# A nanobody on the strands and loops of ribosomal protein bL21

The surface this nanobody covers is a largely hydrophobic patch of β-strands and their adjoining loops, with polar and charged side chains scattered among them. It belongs to large ribosomal subunit protein bL21 from a Candidatus Kuenenbacteria bacterium.

Target: MSKIAVVRTGGKQYVVKEKDTIKAEKLNLNVGDKLDLEVLMLGEEDGSKVEVGQPVLSTKSKAKVVEQGRAKKIRVVHYKNKTRQHKVYGHRQPFTKLEIESLG

Starting nanobody: QVQLQESGGGLVQPGGSLRLSCIASGRTLDNYFVGWFRQVPGKERTFVSGIFWELGSTYYVNSVKGRFTISRDRAKNTVYLQMNSLKPEDTAVYYCAAVQADSTKIYWGQGTQVTVSS

Predicted structure:
């Protein structure tokens, strides 16, 4: 029986199990640093013993920073209404990869 | 007590679509998390998608992201699961479950069969 959780960090939510990794919005932390994540829901994967926060539970998920990096390039295009001039910029979204150590 | 009734299951070909409904009765779903789970015979039931009723925040397992959409209609006290681009691997009995905040009690529906086959 596996536990699952919905955790929140950087304004986004993730469905996770222990040992999962997620790519979150960049955090100013070092690889190896630990942090707490908000838990919105915690339960067994089969649906038993599900707890739901209002909006968060009092318990926290524990995570560790395993990587700091940048995502693949995305193209950013700017338009002007009266002229169709286009500028395309390379942009790589910074991320922090987290490994989930405990769910709550 | 909350009572849940699923509907909308059936037989479809791969690539087809179905919309499941979960109608709640007995009380409103204020402060509830409502989830869809699925079970293949001989296997344990697994989480598919969920929604916090008041907040409207939605959650999906990776295998269904981009293909399934969960939503709710507050006036009808109903949660939907729109399933597109169905694959044989999606074949299962789909259950709706509701959990009130800070409660460990789970209310389950009876399930609706979804079969994806040629």
């Amino acid at each position: 029986m596996s536990k699952i959780a919905v955790v929140r960090t950087g304004g986004k939510q993730y469905v996770v199990k222990e040992k999962d990794t997620i790519k979150a919005e960049k955090l100013n932390l070092n690889v190896g640093d630990k942090l707490d994540l908000e838990v919105l829901m915690l339960g067994e994967e089969d649906g038993s013993k599900v707890e739901v926060g209002q909006p968060v539970l009092s318990t926290k998920s524990k995570a560790k920073v395993v990587e700091q990096g940048r995502a693949k390039k995305i193209r950013v295009v700017h338009y002007k209404n009266k002229t169709r001039q286009h500028k395309v910029y390379g942009h790589r979204q910074p991320f922090t990869k987290l490994e989930i150590e405990s769910l709550g | 007590q909350v009572q849940l009734q699923e509907s909308g299951g059936g037989l479809v070909q791969p690539g087809g679509s179905l919309r499941l409904s979960c109608i709640a009765s007995g009380r409103t779903l204020d402060n509830y998390f409502v989830g869809w789970f699925r079970q293949v015979p001989g296997k344990e039931r697994t989480f598919v998608s969920g929604i916090f009723w008041e907040l409207g925040s939605t959650y999906y397992v990776n295998s269904v992201k981009g293909r399934f959409t969960i939503s709710r209609d507050r006036a009808k006290n109903t949660v939907y699961l729109q399933m597109n681009s169905l694959k044989p691997e999606d074949t299962a009995v789909y259950y709706c479950a509701a959990v009130q905040a800070d409660s460990t009690k789970i209310y389950w529906g009876q399930g609706t069969q979804v079969t994806v086959s040629s």

Nothing here is measured in a lab: every structure and every effect is a computer prediction. Numbering runs sequentially along each chain, without an antibody scheme. Swaps are always in the nanobody, and each mutant is compared with the parent, the best design up to that point.

At the start, framework residues F37, F47 and W108 lie against the target's I4, V15 and E45–G47 loop. CDR2 covers target V6, Q13 and L40, while CDR3 runs along the target from K49 to Q54. Target V52 meets all three CDRs.

## CDR3 and CDR1 near target V50 and V52

K105L, in CDR3, makes no appreciable predicted difference. Neither the lysine nor the leucine keeps steady contact with the target, which probably explains why trading a charge for a hydrophobic group matters so little. The parent stays.

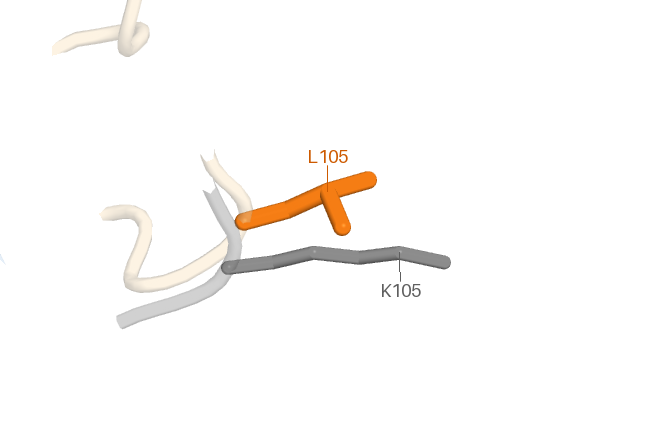
K105L, with no target residue near enough to draw; close-ups show the old side chain in gray, the new in orange and target residues in blue. Throughout, dashed lines are the polar contacts of just the one model drawn; the text counts only contacts that most of the models share.

Next door, T104S brings a predicted loss and is dropped. The threonine only grazes target V50, yet without its methyl group the nanobody can no longer be placed reliably. So light a contact hardly explains this; perhaps the branched side chain helps shape CDR3.

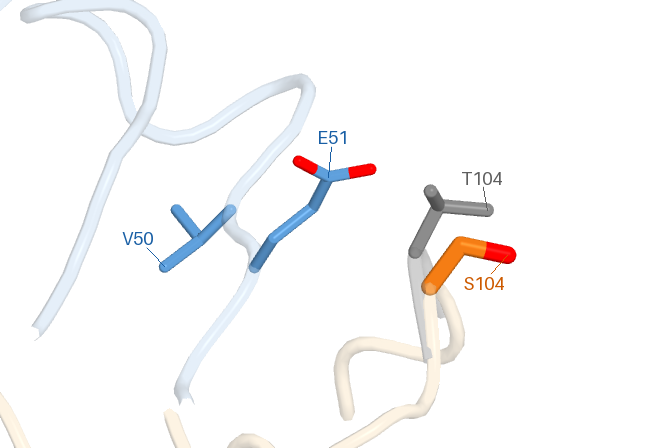
T104S beside target V50 and E51.

The pair F33I+T104Y also gives a predicted loss. In the parent, F33 of CDR1 rests on target V52 and T104 brushes target V50. One side chain shrinks while the other grows, and since the mutant's binding mode is uncertain, neither can be singled out.

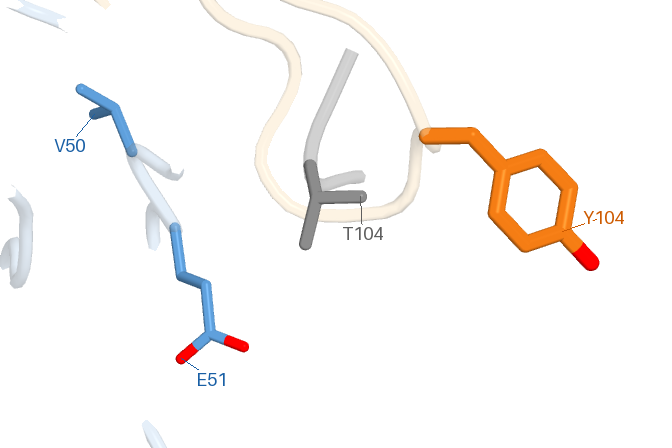
T104Y near target V50 and E51, with the mutant overlaid on the parent's pose.

## Side chains across the three CDRs

F33K+Y59M registers a predicted loss, again without a trustworthy placement. The first swap puts a charge where a ring covered target V52. The second replaces a CDR2 tyrosine lying on target V6, Q13 and L40. Burying lysine against valine is usually costly, but this mutant alone cannot separate the swaps.

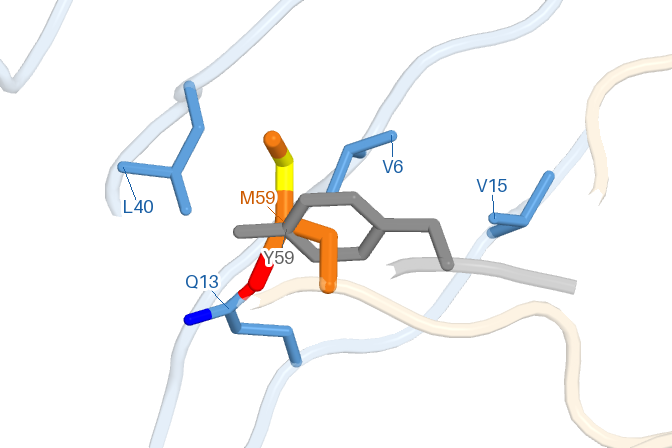
Y59M with target V6, Q13, V15 and L40.

With L55V, the prediction is essentially level and the parent is kept. This CDR2 leucine just reaches target P55, and the shorter valine has no lasting contact. That marginal touch seems to contribute little in this parent.

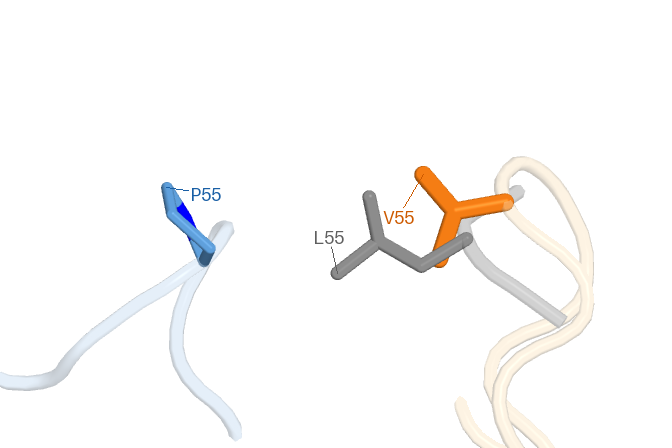
L55V next to target P55.

S103D is likewise neutral in the prediction and is not adopted. Serine and aspartate both skim target V50 and E51. An acid near a glutamate might be expected to repel it, but this CDR3 side chain is probably too loosely engaged for that to matter.

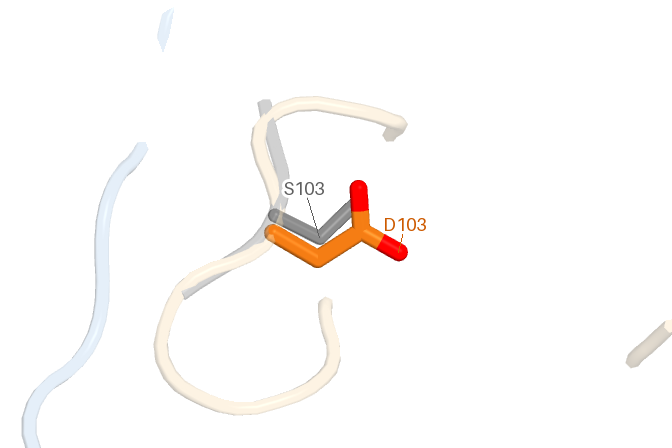
S103D, with no target residue within drawing distance.

Y59M on its own delivers a large predicted gain and becomes the parent. Where tyrosine lay on target V6, Q13 and L40, methionine settles against V6 and V15. A flexible, unbranched hydrophobic chain plausibly fits these strand valines better than a rigid ring. The result also points to F33K as the harmful half of the earlier pair.

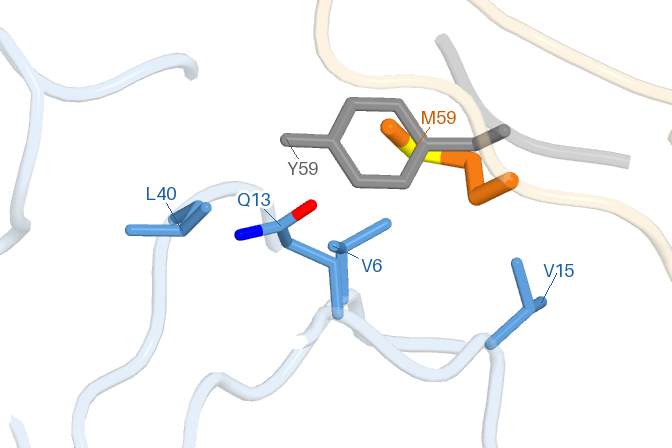
Y59M among target V6, Q13, V15 and L40.

A large predicted loss follows from V99G. The CDR3 valine sits against target V50 and V52, whereas glycine retains only a faint touch on V52. Nanobody I106 also loses target K49. Removing the side chain likely leaves a hydrophobic gap and loosens the loop, so V99 stays.

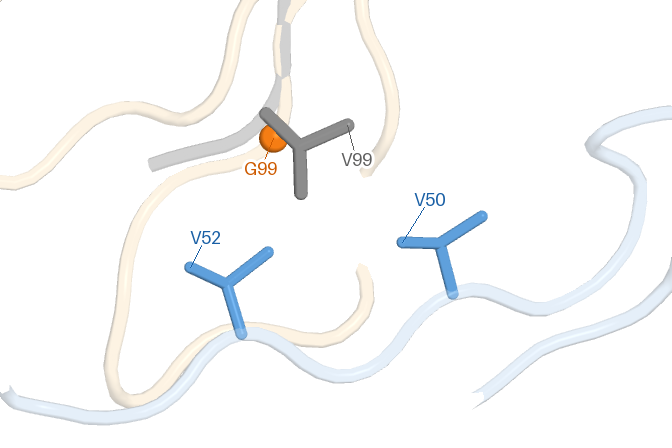
V99G facing target V50 and V52.

T58V+M59I+A101G suffers a large predicted loss too. Position 58 gives up its light contact with target Q13, and glycine at 101 merely skims target V52 and Q54, where alanine sat firmly on Q54. Isoleucine at 59 reaches the same target valines as methionine. Reaching them evidently does not guarantee a good outcome, though the responsible swap is unknown.

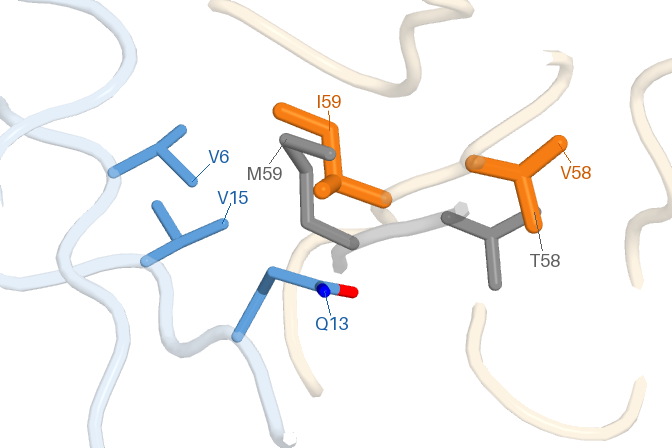
M59I and T58V beside target V6, Q13 and V15.

S57Y+D102G produces a large predicted gain, and both swaps pass into the parent. Serine 57 in CDR2 hardly reached target Q13; tyrosine lies against Q13 and P55 and hydrogen-bonds to target R8. In CDR3, glycine gives up the hydrogen bond that D102 makes to target Q54 in the outgoing parent, and only brushes V52 and Q54.

Nanobody M59 also picks up target Q13, and A101 picks up target V52. The ring's added coverage is an attractive explanation, but a more flexible CDR3 could contribute as well.

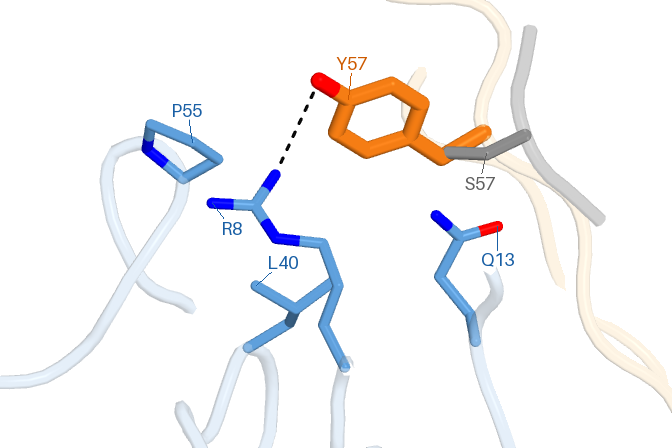
S57Y with target R8, Q13, L40 and P55.

## The target's hydrophobic patch and its rim

For F33I+I106G, the outcome is a large predicted loss. F33 by now covers target M41 as well as V52, and isoleucine keeps only V52. Glycine at 106 abandons target K49 and V50, while nanobody M59 slips off target Q13. Both swaps remove hydrophobic surface, so either could be responsible.

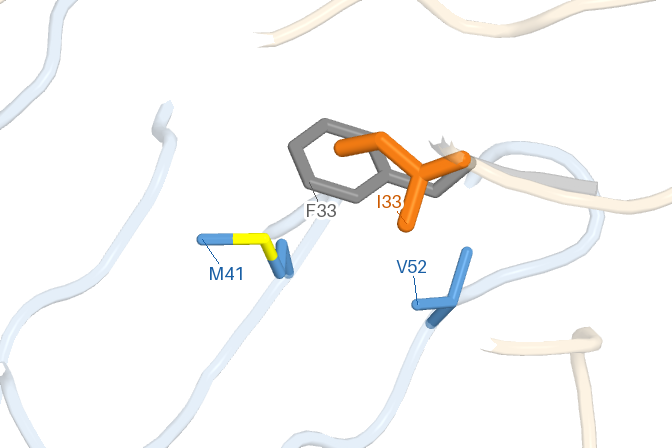
F33I near target M41 and V52.

F33H+Y57R+I106A leads to a large predicted loss, with no dependable model of the complex. Histidine makes the ring over target M41 and V52 more polar, and alanine shortens the side chain serving target K49 and V50. Arginine replaces the partner of target R8 with a like charge. Each is a plausible liability, but none is isolated.

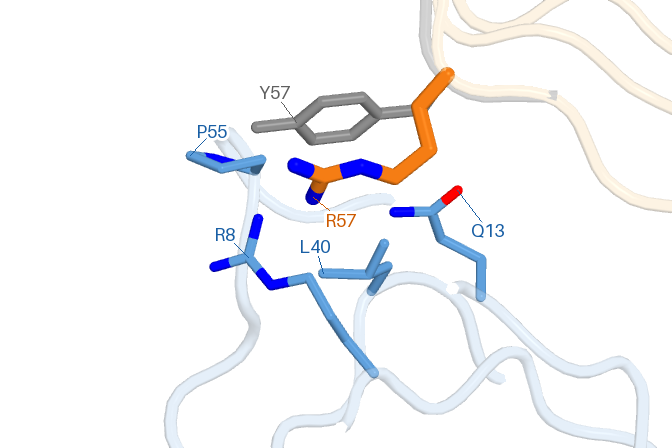
Y57R superposed on the parent's pose, with target R8, Q13, L40 and P55.

Another large predicted loss comes with L55E+M59Y+A101P. Nanobody L55 rests properly on target P55 in this parent, and glutamate weakens that contact. Tyrosine at 59 still meets target V6, Q13 and V15, and proline at 101 still meets target V52 and Q54. These contacts explain little, although reversing the earlier, isolated gain at 59 is a reasonable suspect.

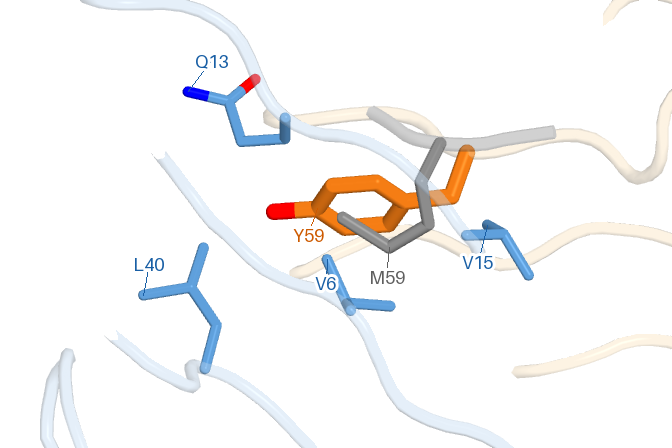
M59Y against target V6, Q13, V15 and L40.

F52Y adds just a hydroxyl to CDR2 and yields a predicted loss. The ring keeps target L40 and V52, adds target P55, and hydrogen-bonds to the backbone of L40. However, nanobody Y57 loses its bond to target R8, and M59 loses target Q13. Accommodating the hydroxyl may shift the loop: a new hydrogen bond can cost more than it returns.

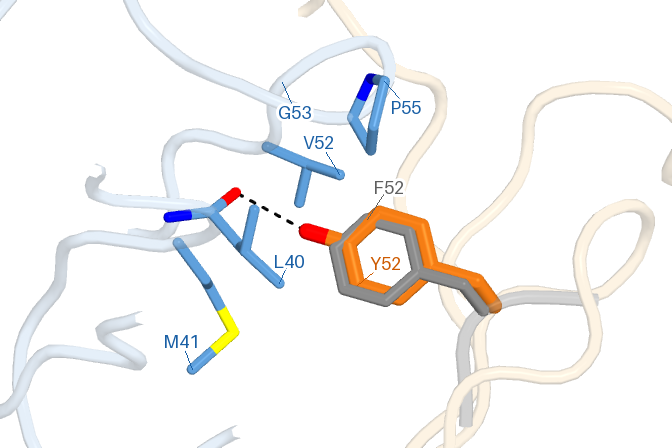
F52Y amid target L40, M41, V52, G53 and P55.

F33L leaves the prediction about where it was, and the parent retains phenylalanine. Leucine covers target M41 and V52 just as the ring does, though nanobody M59 loses target Q13 and I106 loses target K49. Position 33 therefore seems to need suitably shaped hydrophobic bulk more than aromaticity.

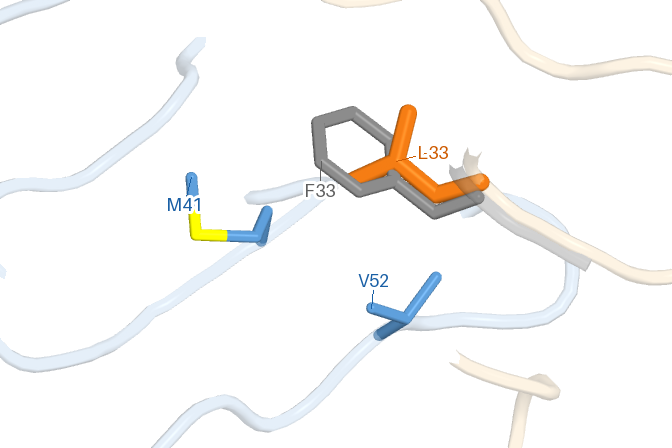
F33L beside target M41 and V52.

## CDR2 and CDR3 between target R8 and P55

Combining F52A+Y57M causes a large predicted loss. Alanine cannot reach target L40 and V52. Methionine at 57 touches target Q13 and L40 but gives up R8 and P55. Nanobody L55 and M59 also lose target P55 and Q13, respectively, suggesting that removing both rings unsettles much of CDR2.

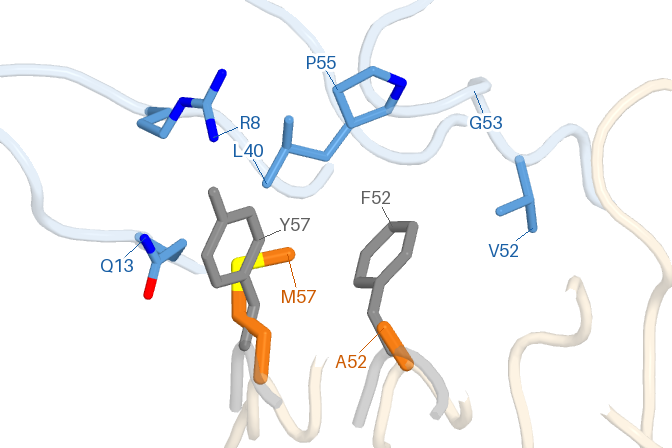
Y57M and F52A with target R8, Q13, L40, V52 and P55.

F52W+V99L, which enlarges both side chains, also ends in a large predicted loss. Tryptophan still meets target L40 and V52, and leucine still meets target V50 and V52. Framework R45 gains a backbone hydrogen bond with target D46, but nanobody Y57 loses target R8 and Q13, and M59 loses Q13 too. Extra bulk at either site may lever CDR2 away.

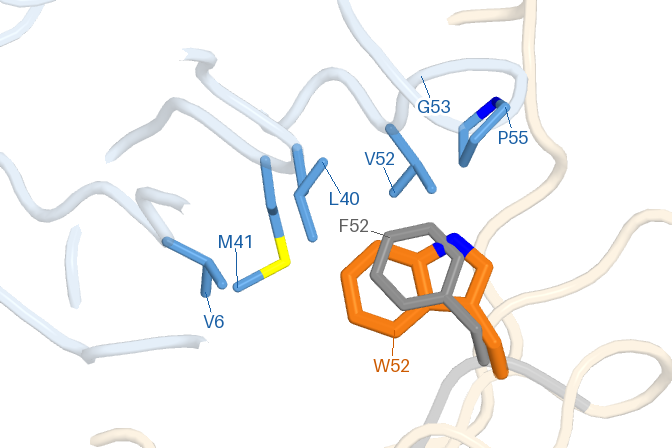
F52W surrounded by target V6, L40, M41, V52 and P55.

Y57F+T58A removes a hydroxyl from each position and incurs a predicted loss. Phenylalanine keeps target Q13 but loses P55 and the hydrogen bond to R8. Alanine 58 and nanobody M59 both lose touch with target Q13. The tyrosine hydroxyl may help seat the ring, but T58A could equally matter.

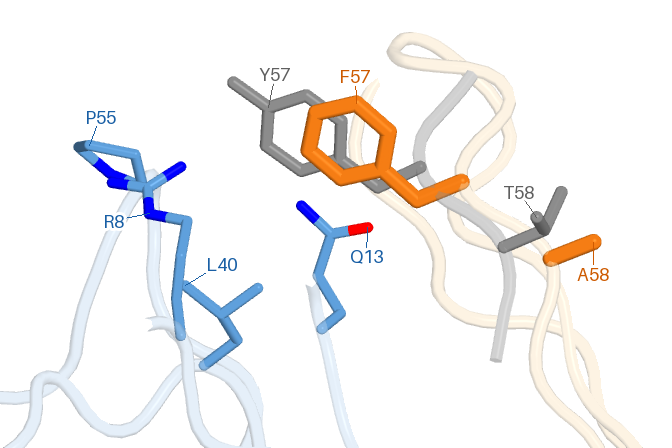
Y57F and T58A near target R8, Q13, L40 and P55.

E54R+T58H+S103G earns a predicted gain and is carried forward. Position 54 makes no steady target contact with either charge. H58 hydrogen-bonds through its backbone to target Q13, which threonine only grazed. G103 forms a backbone-to-backbone hydrogen bond with target V52, where serine merely brushed V50. Nanobody G102 pairs similarly with target G53, and T104 settles onto target V50.

In exchange, Y57 trades its hydrogen bond to target R8 for a packing contact, A101 leaves target V52, and I106 leaves target K49. Closer backbone pairing is a plausible source of the gain, though no single swap can claim it.

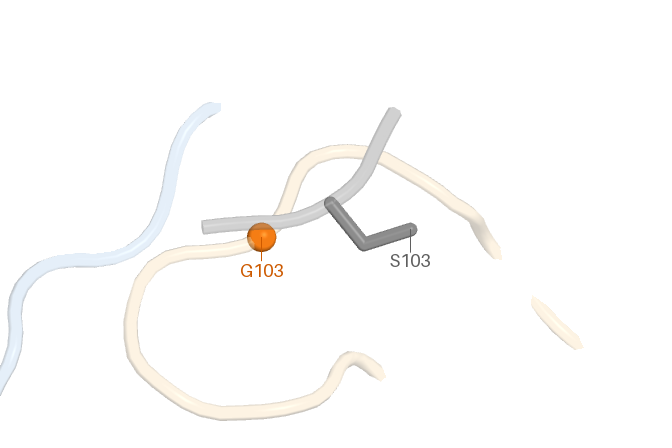
S103G, with no target residue close enough to appear.

## The assembled interface

This last mutant is the best design overall, carrying E54R+S57Y+T58H+Y59M+D102G+S103G. It shows a large predicted gain over the start, and its interface is modelled with confidence.

Final nanobody: QVQLQESGGGLVQPGGSLRLSCIASGRTLDNYFVGWFRQVPGKERTFVSGIFWRLGYHMYVNSVKGRFTISRDRAKNTVYLQMNSLKPEDTAVYYCAAVQAGGTKIYWGQGTQVTVSS

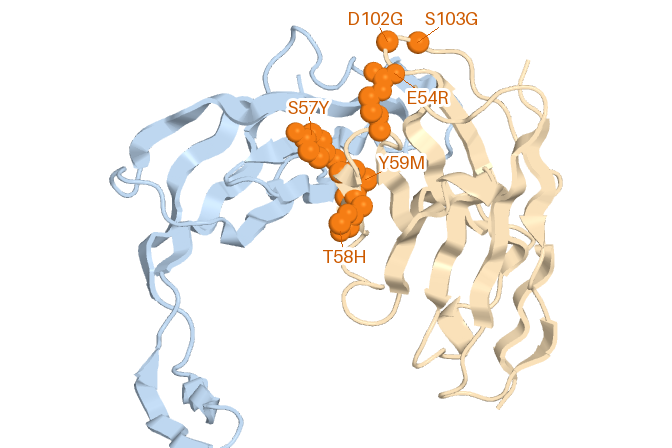
The whole final complex, with the target in pale blue, the nanobody in pale orange and the side chains changed from the start as orange spheres.

## What this target wants from a binder

The predictions favor well-fitted hydrophobic side chains around target V52. Nanobody position 33 accepts phenylalanine or leucine over target M41 and V52. Position 52 does best with phenylalanine against target L40 and V52, and position 99 with valine against target V50 and V52. I106 and T104 appear worth keeping beside target V50.

On the target's V6 and V15, methionine at 59 gives the clearest single predicted improvement. Tyrosine at 57, spanning target R8, Q13 and P55, and glycines at 102 and 103, allowing backbone pairing with target V52 and G53, are favored only as parts of combinations. The same holds for H58 beside target Q13. Framework F37, F47 and W108 remain against target I4, V15 and the E45–G47 loop, but are never varied.

The predictions argue against removing the side chain at 99, trimming T104 to serine, placing lysine at 33 or adding a hydroxyl at 52. Mutants that enlarge both 52 and 99, or shorten 106 alongside other swaps, also fare poorly. Single swaps at loosely engaged positions, such as K105L and S103D, make little predicted difference.